# Nanobody mutations at a mixed polar and nonpolar site on glucosyl-3-phosphoglycerate synthase

This site on Corynebacterium glucosyl-3-phosphoglycerate synthase intersperses acidic and basic side chains with nonpolar patches, mostly on helices and loops. A binder had to cover those patches without stranding the neighboring charges. All structures and binding effects described here were computed, not measured.

Target sequence: MISVVIPALNEQDTVADVVALALRSSAEEVIVIDADSTDATAQRASQAGARVVNWRDAHPLPPKKGKGESLWRGVQVARGDVVVFLDADLSQVHPEIVEILTQPFADPKVQLVKANYSRPMADGSEGGRVTALLARPLLKLCVPELAHVRQPLGGEYAIRRETALRLAFISDYGVEVGLLIDVARAFGPEAIAEVEAGVRTHRNRSVKELEHTAEQVAATILGRVGYPGIALEQREPVEGEAPDQSTDFRPDAAGFGKDKGAACSQ

Starting nanobody, numbered sequentially: QVQLVESGGGLVQPGGSLRLSCVDSRSISNILSRNWYRQAPGKERELVAALYDTGVTYYADSVKGRFTISRDNAKNTVYLQMRDLKPEDTAVYYCNLLSIGSGGGAPWGQGTQVTVSS

Computed backbone of the complex, before any changes:
Amino acid sequence: MISVVIPALNEQDTVADVVALALRSSAEEVIVIDADSTDATAQRASQAGARVVNWRDAHPLPPKKGKGESLWRGVQVARGDVVVFLDADLSQVHPEIVEILTQPFADPKVQLVKANYSRPMADGSEGGRVTALLARPLLKLCVPELAHVRQPLGGEYAIRRETALRLAFISDYGVEVGLLIDVARAFGPEAIAEVEAGVRTHRNRSVKELEHTAEQVAATILGRVGYPGIALEQREPVEGEAPDQSTDFRPDAAGFGKDKGAACSQ
Amino acid sequence: QVQLVESGGGLVQPGGSLRLSCVDSRSISNILSRNWYRQAPGKERELVAALYDTGVTYYADSVKGRFTISRDNAKNTVYLQMRDLKPEDTAVYYCNLLSIGSGGGAPWGQGTQVTVSS
Repeated sequence: MISVVIPALNEQDTVADVVALALRSSAEEVIVIDADSTDATAQRASQAGARVVNWRDAHPLPPKKGKGESLWRGVQVARGDVVVFLDADLSQVHPEIVEILTQPFADPKVQLVKANYSRPMADGSEGGRVTALLARPLLKLCVPELAHVRQPLGGEYAIRRETALRLAFISDYGVEVGLLIDVARAFGPEAIAEVEAGVRTHRNRSVKELEHTAEQVAATILGRVGYPGIALEQREPVEGEAPDQSTDFRPDAAGFGKDKGAACSQ
Repeated sequence: QVQLVESGGGLVQPGGSLRLSCVDSRSISNILSRNWYRQAPGKERELVAALYDTGVTYYADSVKGRFTISRDNAKNTVYLQMRDLKPEDTAVYYCNLLSIGSGGGAPWGQGTQVTVSS
């Protein structure tokens, strides 16, 4: 059973197309988590056929700022055993992205599936610059078991719902790399699969927008490896129905962010 | 129109147990979660527990391991089983619902008083 979760904030120009893509897939439900958009995002997602849930309705706690908050809420209202995340601002993506992201879960050891894009946009799209200049170098130094991941910040990925409920979610743009690190440390790097998904296109970002993203990504990686003085805005794991109350795959609270002898020492 | 009726409160000694009940009307569609809140004198109302339509539960840190939320769909009732009660659990307990379009909450009922004292 597959749920697609689309976090949305002021993406009226693209959200309907992303919803339509997801509805043509094998997913049993398509959920848009609307983070109080002020434009026509919620209306256009609903008209396209998505189950639109305002983030204030998705959880009784007041929402924290950011994309990761919407994902954390989306996982809780989703019914699928596998949750596929798609960004609301996609203008071009592989038409079978949902199937490509979900096929590797046939292996029960796989916990998270990342989409790889063989040709990032030439003008240095948001994921291309922060990924190339910050995220990948910092992972190589601090979390070398993830040095091979090509798109650590990509917003198109899938995760087992049961696992997602047991992970912390960085509330904003660090959420993708935070989940990636946490899955690798809880289950090993082999629990992360990568699939080829062709070309991904989204709108260009200003240097100021990239700076904000870079700051959050750096803080997330450094905080996960235990650098002092890093304060992370995040949601702690949700306590759901545990399938096995005696075996929790989460490490103890001291297990995340340990230095593994990489060049990035504490 | 939603009408929520809380019951099961009372006076109990520290370490005791109570089971709260909340009967809802069946007029609300698209329910996402059923929730318990509490409000102690002079304090803001706080979320205690939530039970999602999907079966996922949430508990505030102060009650984890002591409180259990459950439902009986045949009776349209949500329960809060409280064990190992402490004086700081003294409050009026409220239930509510989240649904699509609720704006972060449904109308509050009158609540049920829980008092933990020797």

In the starting design, the first baseline, CDR3 residues 101–104 hydrogen-bonded to target Asp57. Binder Asn35, Leu47, Ala50 and Leu98 surrounded target Pro60, while CDR2 reached target Gln76, Arg79 and Arg161. All mutations were in the nanobody.

## S99R

The predicted effect of S99R was negative. CDR3 Ser99 had only grazed target Asp57. Arginine could in principle pair with that acid, but no reliable pose emerged, and the baseline was kept.

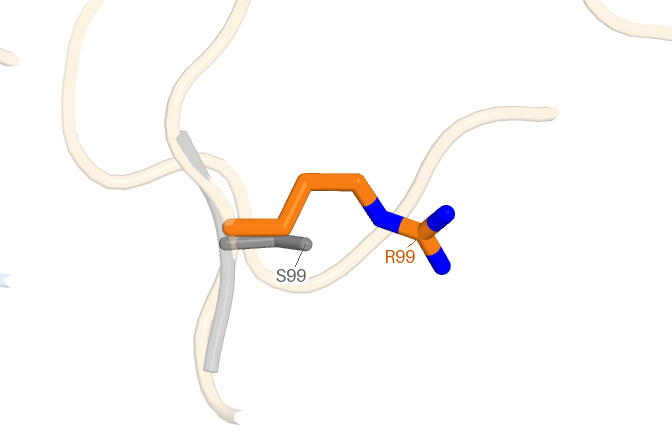
S99R, with no target residue near enough to draw; close-ups show old side chains in gray, new ones in orange and target residues in blue. Only one of the repeated predictions is pictured each time, with dashes for its possible hydrogen bonds; only those that persist from model to model count as bonds in the text.

## L32R

L32R weakened predicted binding. CDR1 Leu32 had rested against target Asp57, and the mutant could not be placed with confidence. A long, charged side chain may have fitted that contact poorly despite the nearby acid.

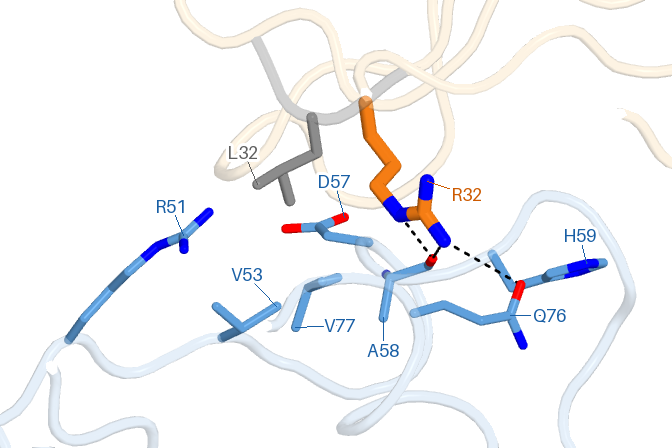
L32R with target Arg51, Val53 and Asp57.

## Y58S, L98R and I100V

Together, Y58S, L98R and I100V were computed to be unfavorable. CDR2 Tyr58 had covered target His59 and Leu61, CDR3 Leu98 had covered target His59 and Pro60, and binder Ile100 had made only glancing contacts. Lost nonpolar packing could explain the uncertain pose, though no mutation was isolated.

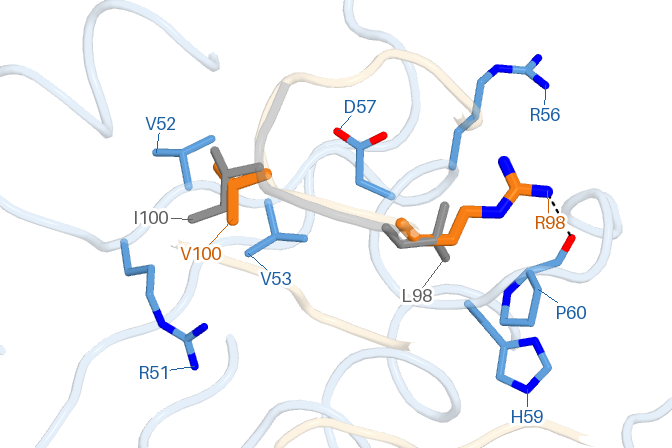
L98R and I100V with target Val53, Asp57, His59 and Pro60.

## Y59E

Predicted affinity decreased with Y59E. CDR2 Tyr59 had no consistent target contact and the mutant had no dependable pose, so contacts did not explain the result.

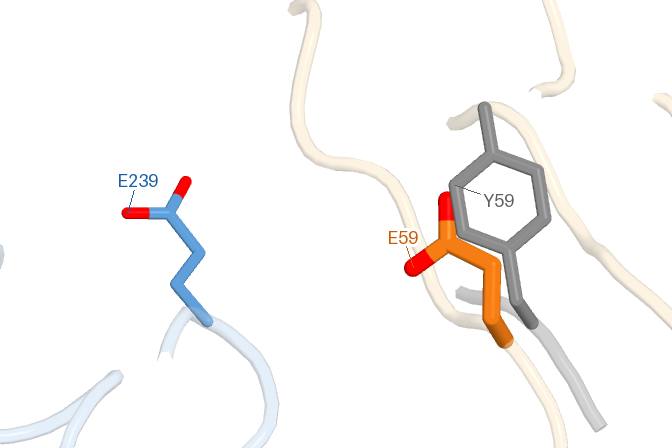
Y59E with target Glu239.

## L32N, N35F and G55H

The combination L32N, N35F and G55H had a negative predicted effect. In CDR1, Leu32 had lain against target Asp57 and Asn35 against target Pro60; CDR2 Gly55 had no regular partner. The binding mode became uncertain, perhaps through crowding at the proline or reduced packing at the aspartate.

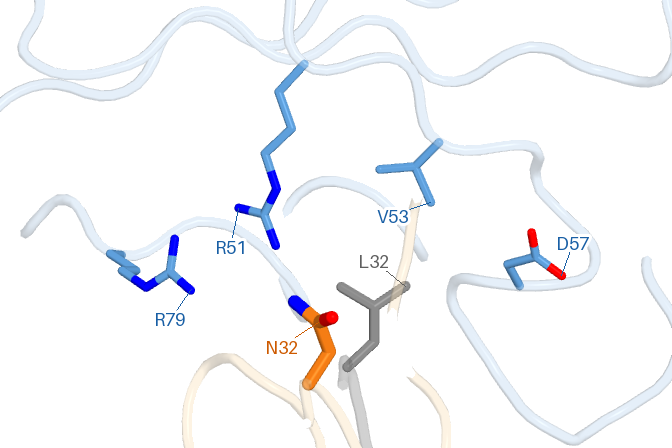
L32N overlaid on the earlier pose, with target Arg51, Val53 and Asp57.

## T57D

With T57D, predicted binding was much stronger, and this mutant became the baseline. CDR2 Thr57 had brushed target Val238 and Glu239. The new aspartate sat near Glu239, normally a repulsive arrangement. Elsewhere, binder Tyr37 gained a hydrogen bond to the target Pro60 backbone, and the binder Ser102 backbone gained one to target Asp57. The benefit may therefore have been indirect.

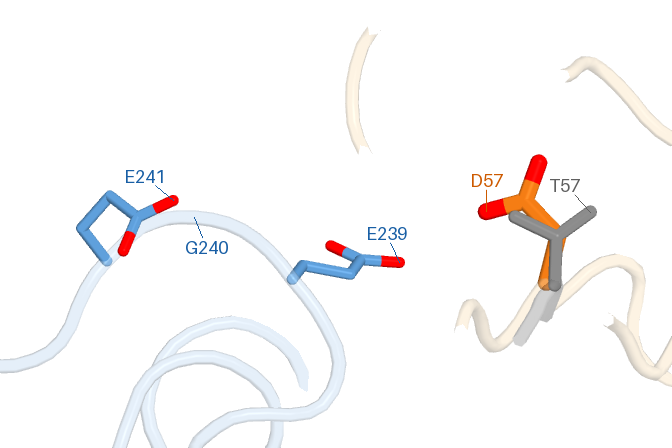
T57D with target Glu239, Gly240 and Glu241.

## S33I, I100L and G103W

S33I, I100L and G103W together sharply decreased predicted affinity. CDR1 Ser33 had skimmed target Pro60, binder Ile100 had packed against target Val53, and the binder Gly103 backbone had bonded to target Asp57. No credible pose remained. Tryptophan may have disrupted the glycine-rich turn, but the other mutations could also have contributed.

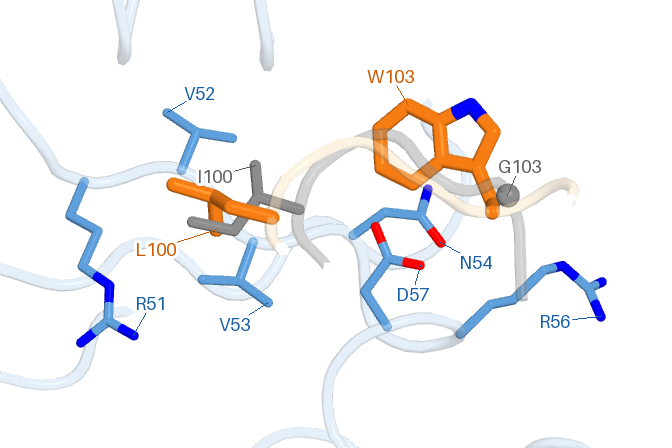
I100L and G103W with target Val53, Arg56 and Asp57.

## I100E

I100E was computed to be unfavorable. The glutamate kept isoleucine's contact with target Val53 and added a salt bridge to target Arg51. That pairing may not have repaid the cost of drawing a charge out of water.

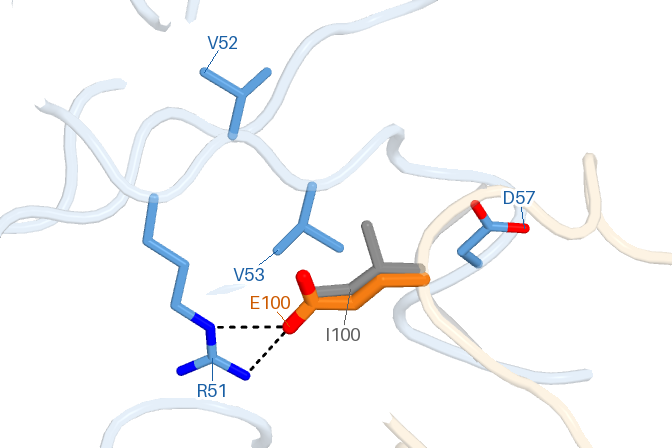
I100E with target Arg51 and Val53.

## D57V

Predicted binding was far weaker after D57V. Valine removed the like-charge pairing with target Glu239 and only lightly touched that residue and Val238. These contacts did not account for the decline, and binder Asp57 was retained.

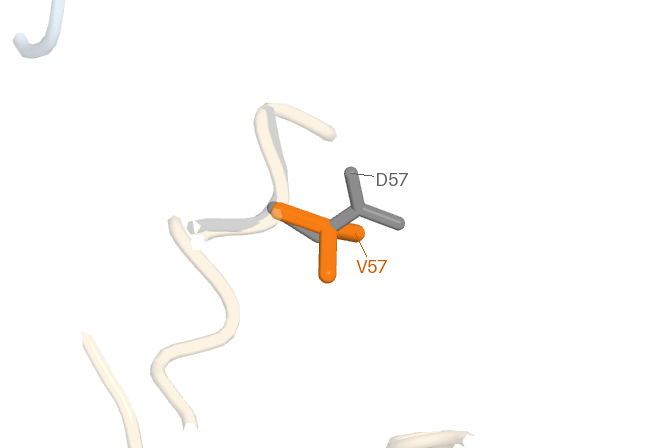
D57V, with no target residue near enough to draw.

## L32I, Y58W and I100R

The predicted effect of L32I, Y58W and I100R was strongly negative. Binder Ile32 kept its contact with target Asp57 and added Ala58. Binder Trp58 still covered target His59 and Leu61 but lost Trp72 and Val238, which tyrosine had reached in this baseline. Binder Arg100 stayed against target Val53 but brought positive charge near Arg51, and binder Tyr37 lost its bond to target Pro60. Repulsion and lost contacts may both have mattered.

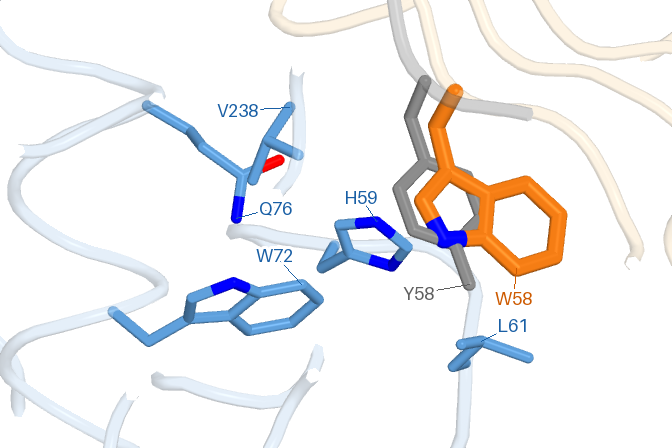
Y58W with target His59, Leu61, Trp72 and Val238.

## S33V, L98N and G104Y

Combined, S33V, L98N and G104Y greatly weakened predicted binding, leaving no trustworthy pose. Binder Ser33 had been marginal, whereas Leu98 had packed against target His59 and Pro60, and the binder Gly104 backbone had bonded to target Asp57. Either a polar residue at the proline or a ring in the turn could have been responsible.

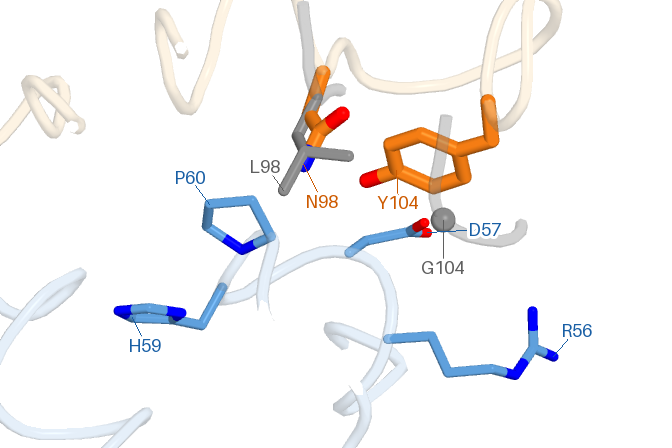
L98N and G104Y overlaid on the earlier pose, with target Asp57, His59 and Pro60.

## A106G

A106G markedly decreased predicted affinity. CDR3 Ala106 had no stable target contact, so the interface offered no explanation for the mutant's unresolved pose.

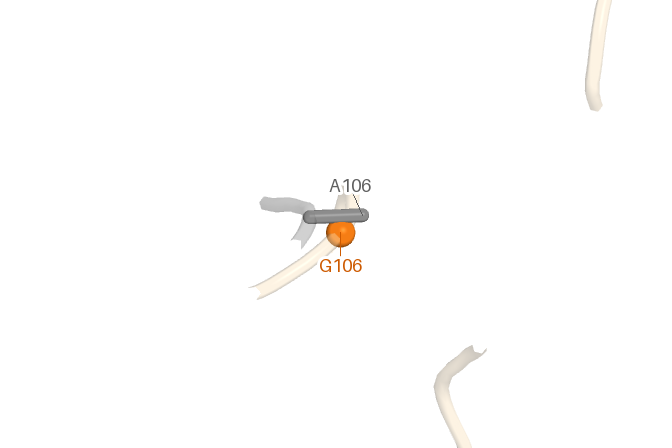
A106G, with no target residue near enough to draw.

## G103F

G103F was computed to be highly unfavorable. The binder Gly103 backbone had bonded to target Asp57, and phenylalanine alone left the complex without a convincing pose. The turn probably lacked room for a ring or needed glycine's backbone freedom.

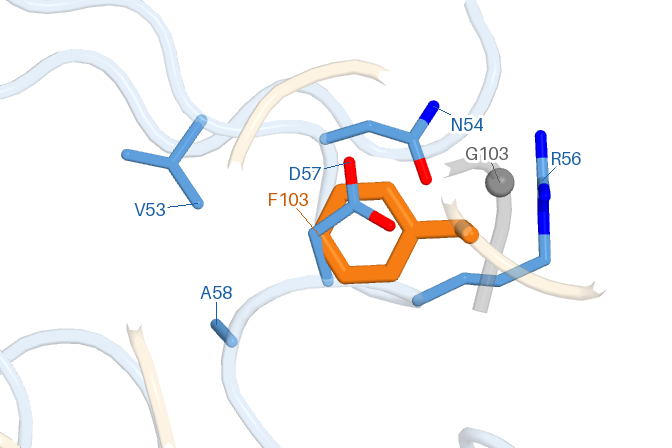
G103F overlaid on the earlier pose, with target Arg56 and Asp57.

## Y52R

Predicted affinity increased with Y52R, which joined T57D in the baseline. Like CDR2 Tyr52, arginine bonded to the target Ala58 backbone and lay against His59, but it gave up packing on target Ala58, Gln76 and Val77. Binder Val56 gained contact with target Val238. Replacing the rigid ring may have let CDR2 settle differently.

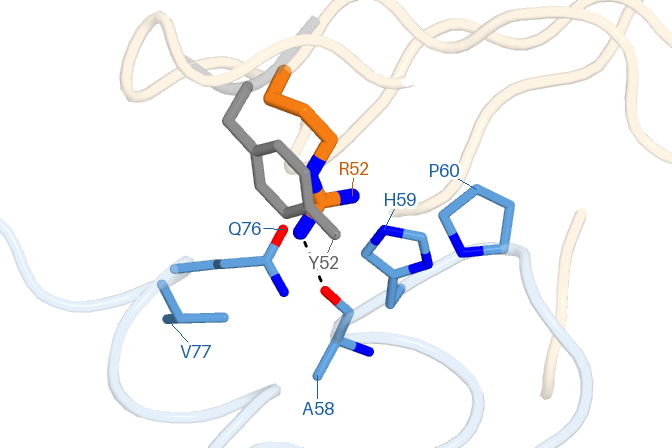
Y52R with target Ala58, His59, Gln76 and Val77.

## D53W

For D53W, predicted binding was much weaker. CDR2 Asp53 had formed a salt bridge with target Arg79. Tryptophan removed the charge and added bulk, either of which could explain why no pose was well supported.

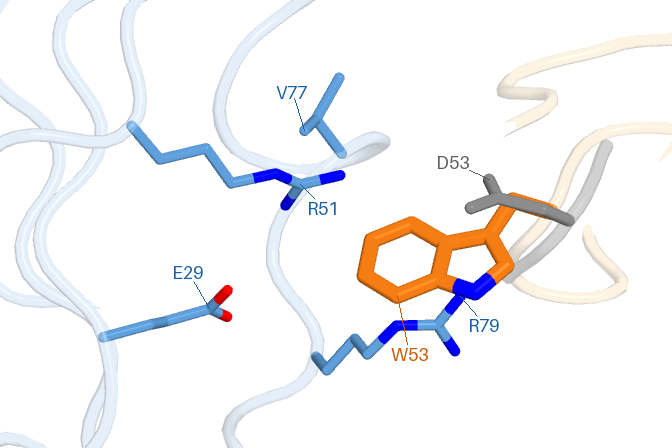
D53W overlaid on the earlier pose, with target Val77 and Arg79.

## R52L, D57T and A106G

R52L, D57T and A106G had a positive joint predicted effect, and all three entered the baseline. Binder Leu52 lost arginine's bond to target Ala58 but packed against His59 and Gln76, and binder Val56 also reached Gln76. The restored binder Thr57 grazed target residues 238–240, while Gly106, like alanine, had no steady partner. The bond from binder Tyr37 to target Pro60 and the packing of binder Ile100 on target Val53 were lost.

Nonpolar cover around target Gln76 may have helped, but no single mutation could be credited. Both A106G and the removal of binder Asp57 had been unfavorable in earlier mutants, suggesting that context mattered.

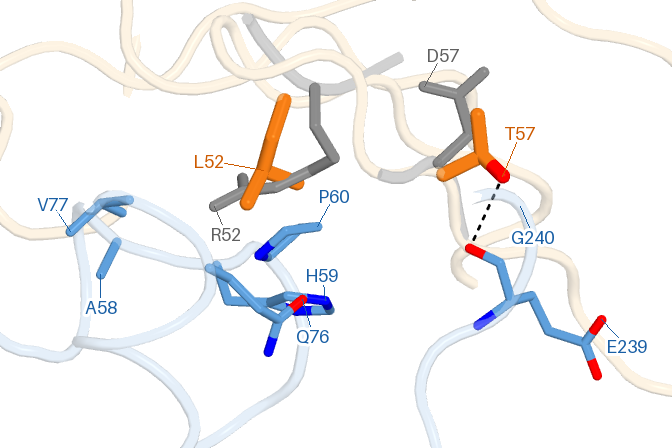
R52L and D57T with target His59, Gln76 and Glu239.

## T54S, V56S and G103S

Predicted affinity decreased steeply with T54S, V56S and G103S. CDR2 Thr54 had bonded to target Arg161 and the Gln76 backbone, while binder Val56 had packed against target Gln76, Leu165, Val238 and Glu241. The binder Gly103 backbone had bonded to target Arg56 and Asp57.

The mutant adopted a different pose: Ser54 bonded to the target backbone at Pro237 and Val238, Ser56 brushed target Glu236 and Pro237, and Ser103 bonded to target Arg51. These contacts apparently did not replace the original anchors, and the baseline was kept.

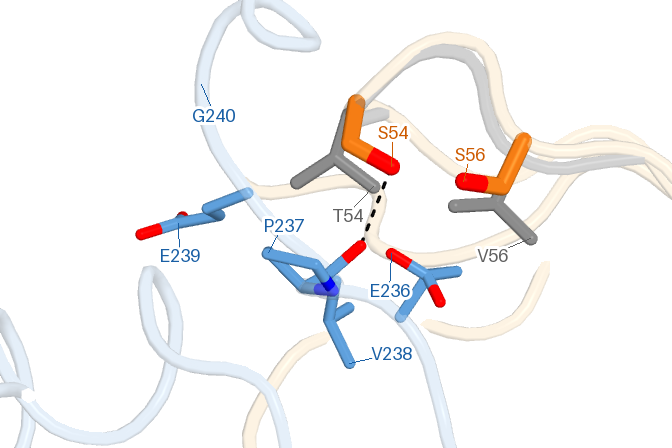
T54S and V56S with target Glu236, Pro237 and Val238, the earlier binder overlaid on the new pose.

## The resulting design

The best design was the R52L, D57T and A106G mutant, which differed from the start only by Y52L and A106G. Its predicted binding was much stronger than the starting design's, with a confidently modelled interface.

Final sequence: QVQLVESGGGLVQPGGSLRLSCVDSRSISNILSRNWYRQAPGKERELVAALLDTGVTYYADSVKGRFTISRDNAKNTVYLQMRDLKPEDTAVYYCNLLSIGSGGGGPWGQGTQVTVSS

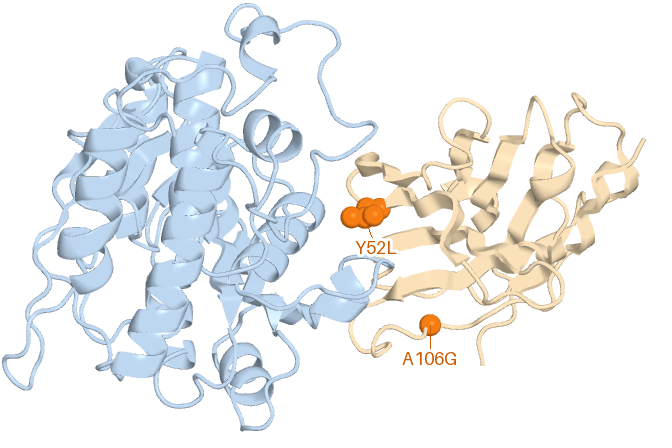
The final complex, with the target in pale blue, the binder in pale orange and side chains differing from the start as orange spheres.

## What the predictions favored at this site

The predictions favored a compact, glycine-rich turn at binder positions 101–104, offering backbone hydrogen bonds to target Asp57, with Leu32 alongside. Target His59, Pro60 and Leu61 suited largely nonpolar cover from binder Leu47, Ala50, Tyr58 and Leu98, together with Asn35. In CDR2, the preferred arrangement paired an acid at 53 with target Arg79, threonine at 54 with target Gln76 and Arg161, and valine at 56 with target Leu165 and Val238. Binder Lys64 formed a salt bridge with target Glu239. Several of these residues were varied only in groups, or never.

Binder position 52 accepted arginine or, alongside other mutations, leucine, while positions 57 and 106 appeared to depend on context. The predictions argued against aromatic bulk at binder positions 53 and 103, and against adding charge at 32, 59, 99 or 100, even where an opposite charge lay nearby.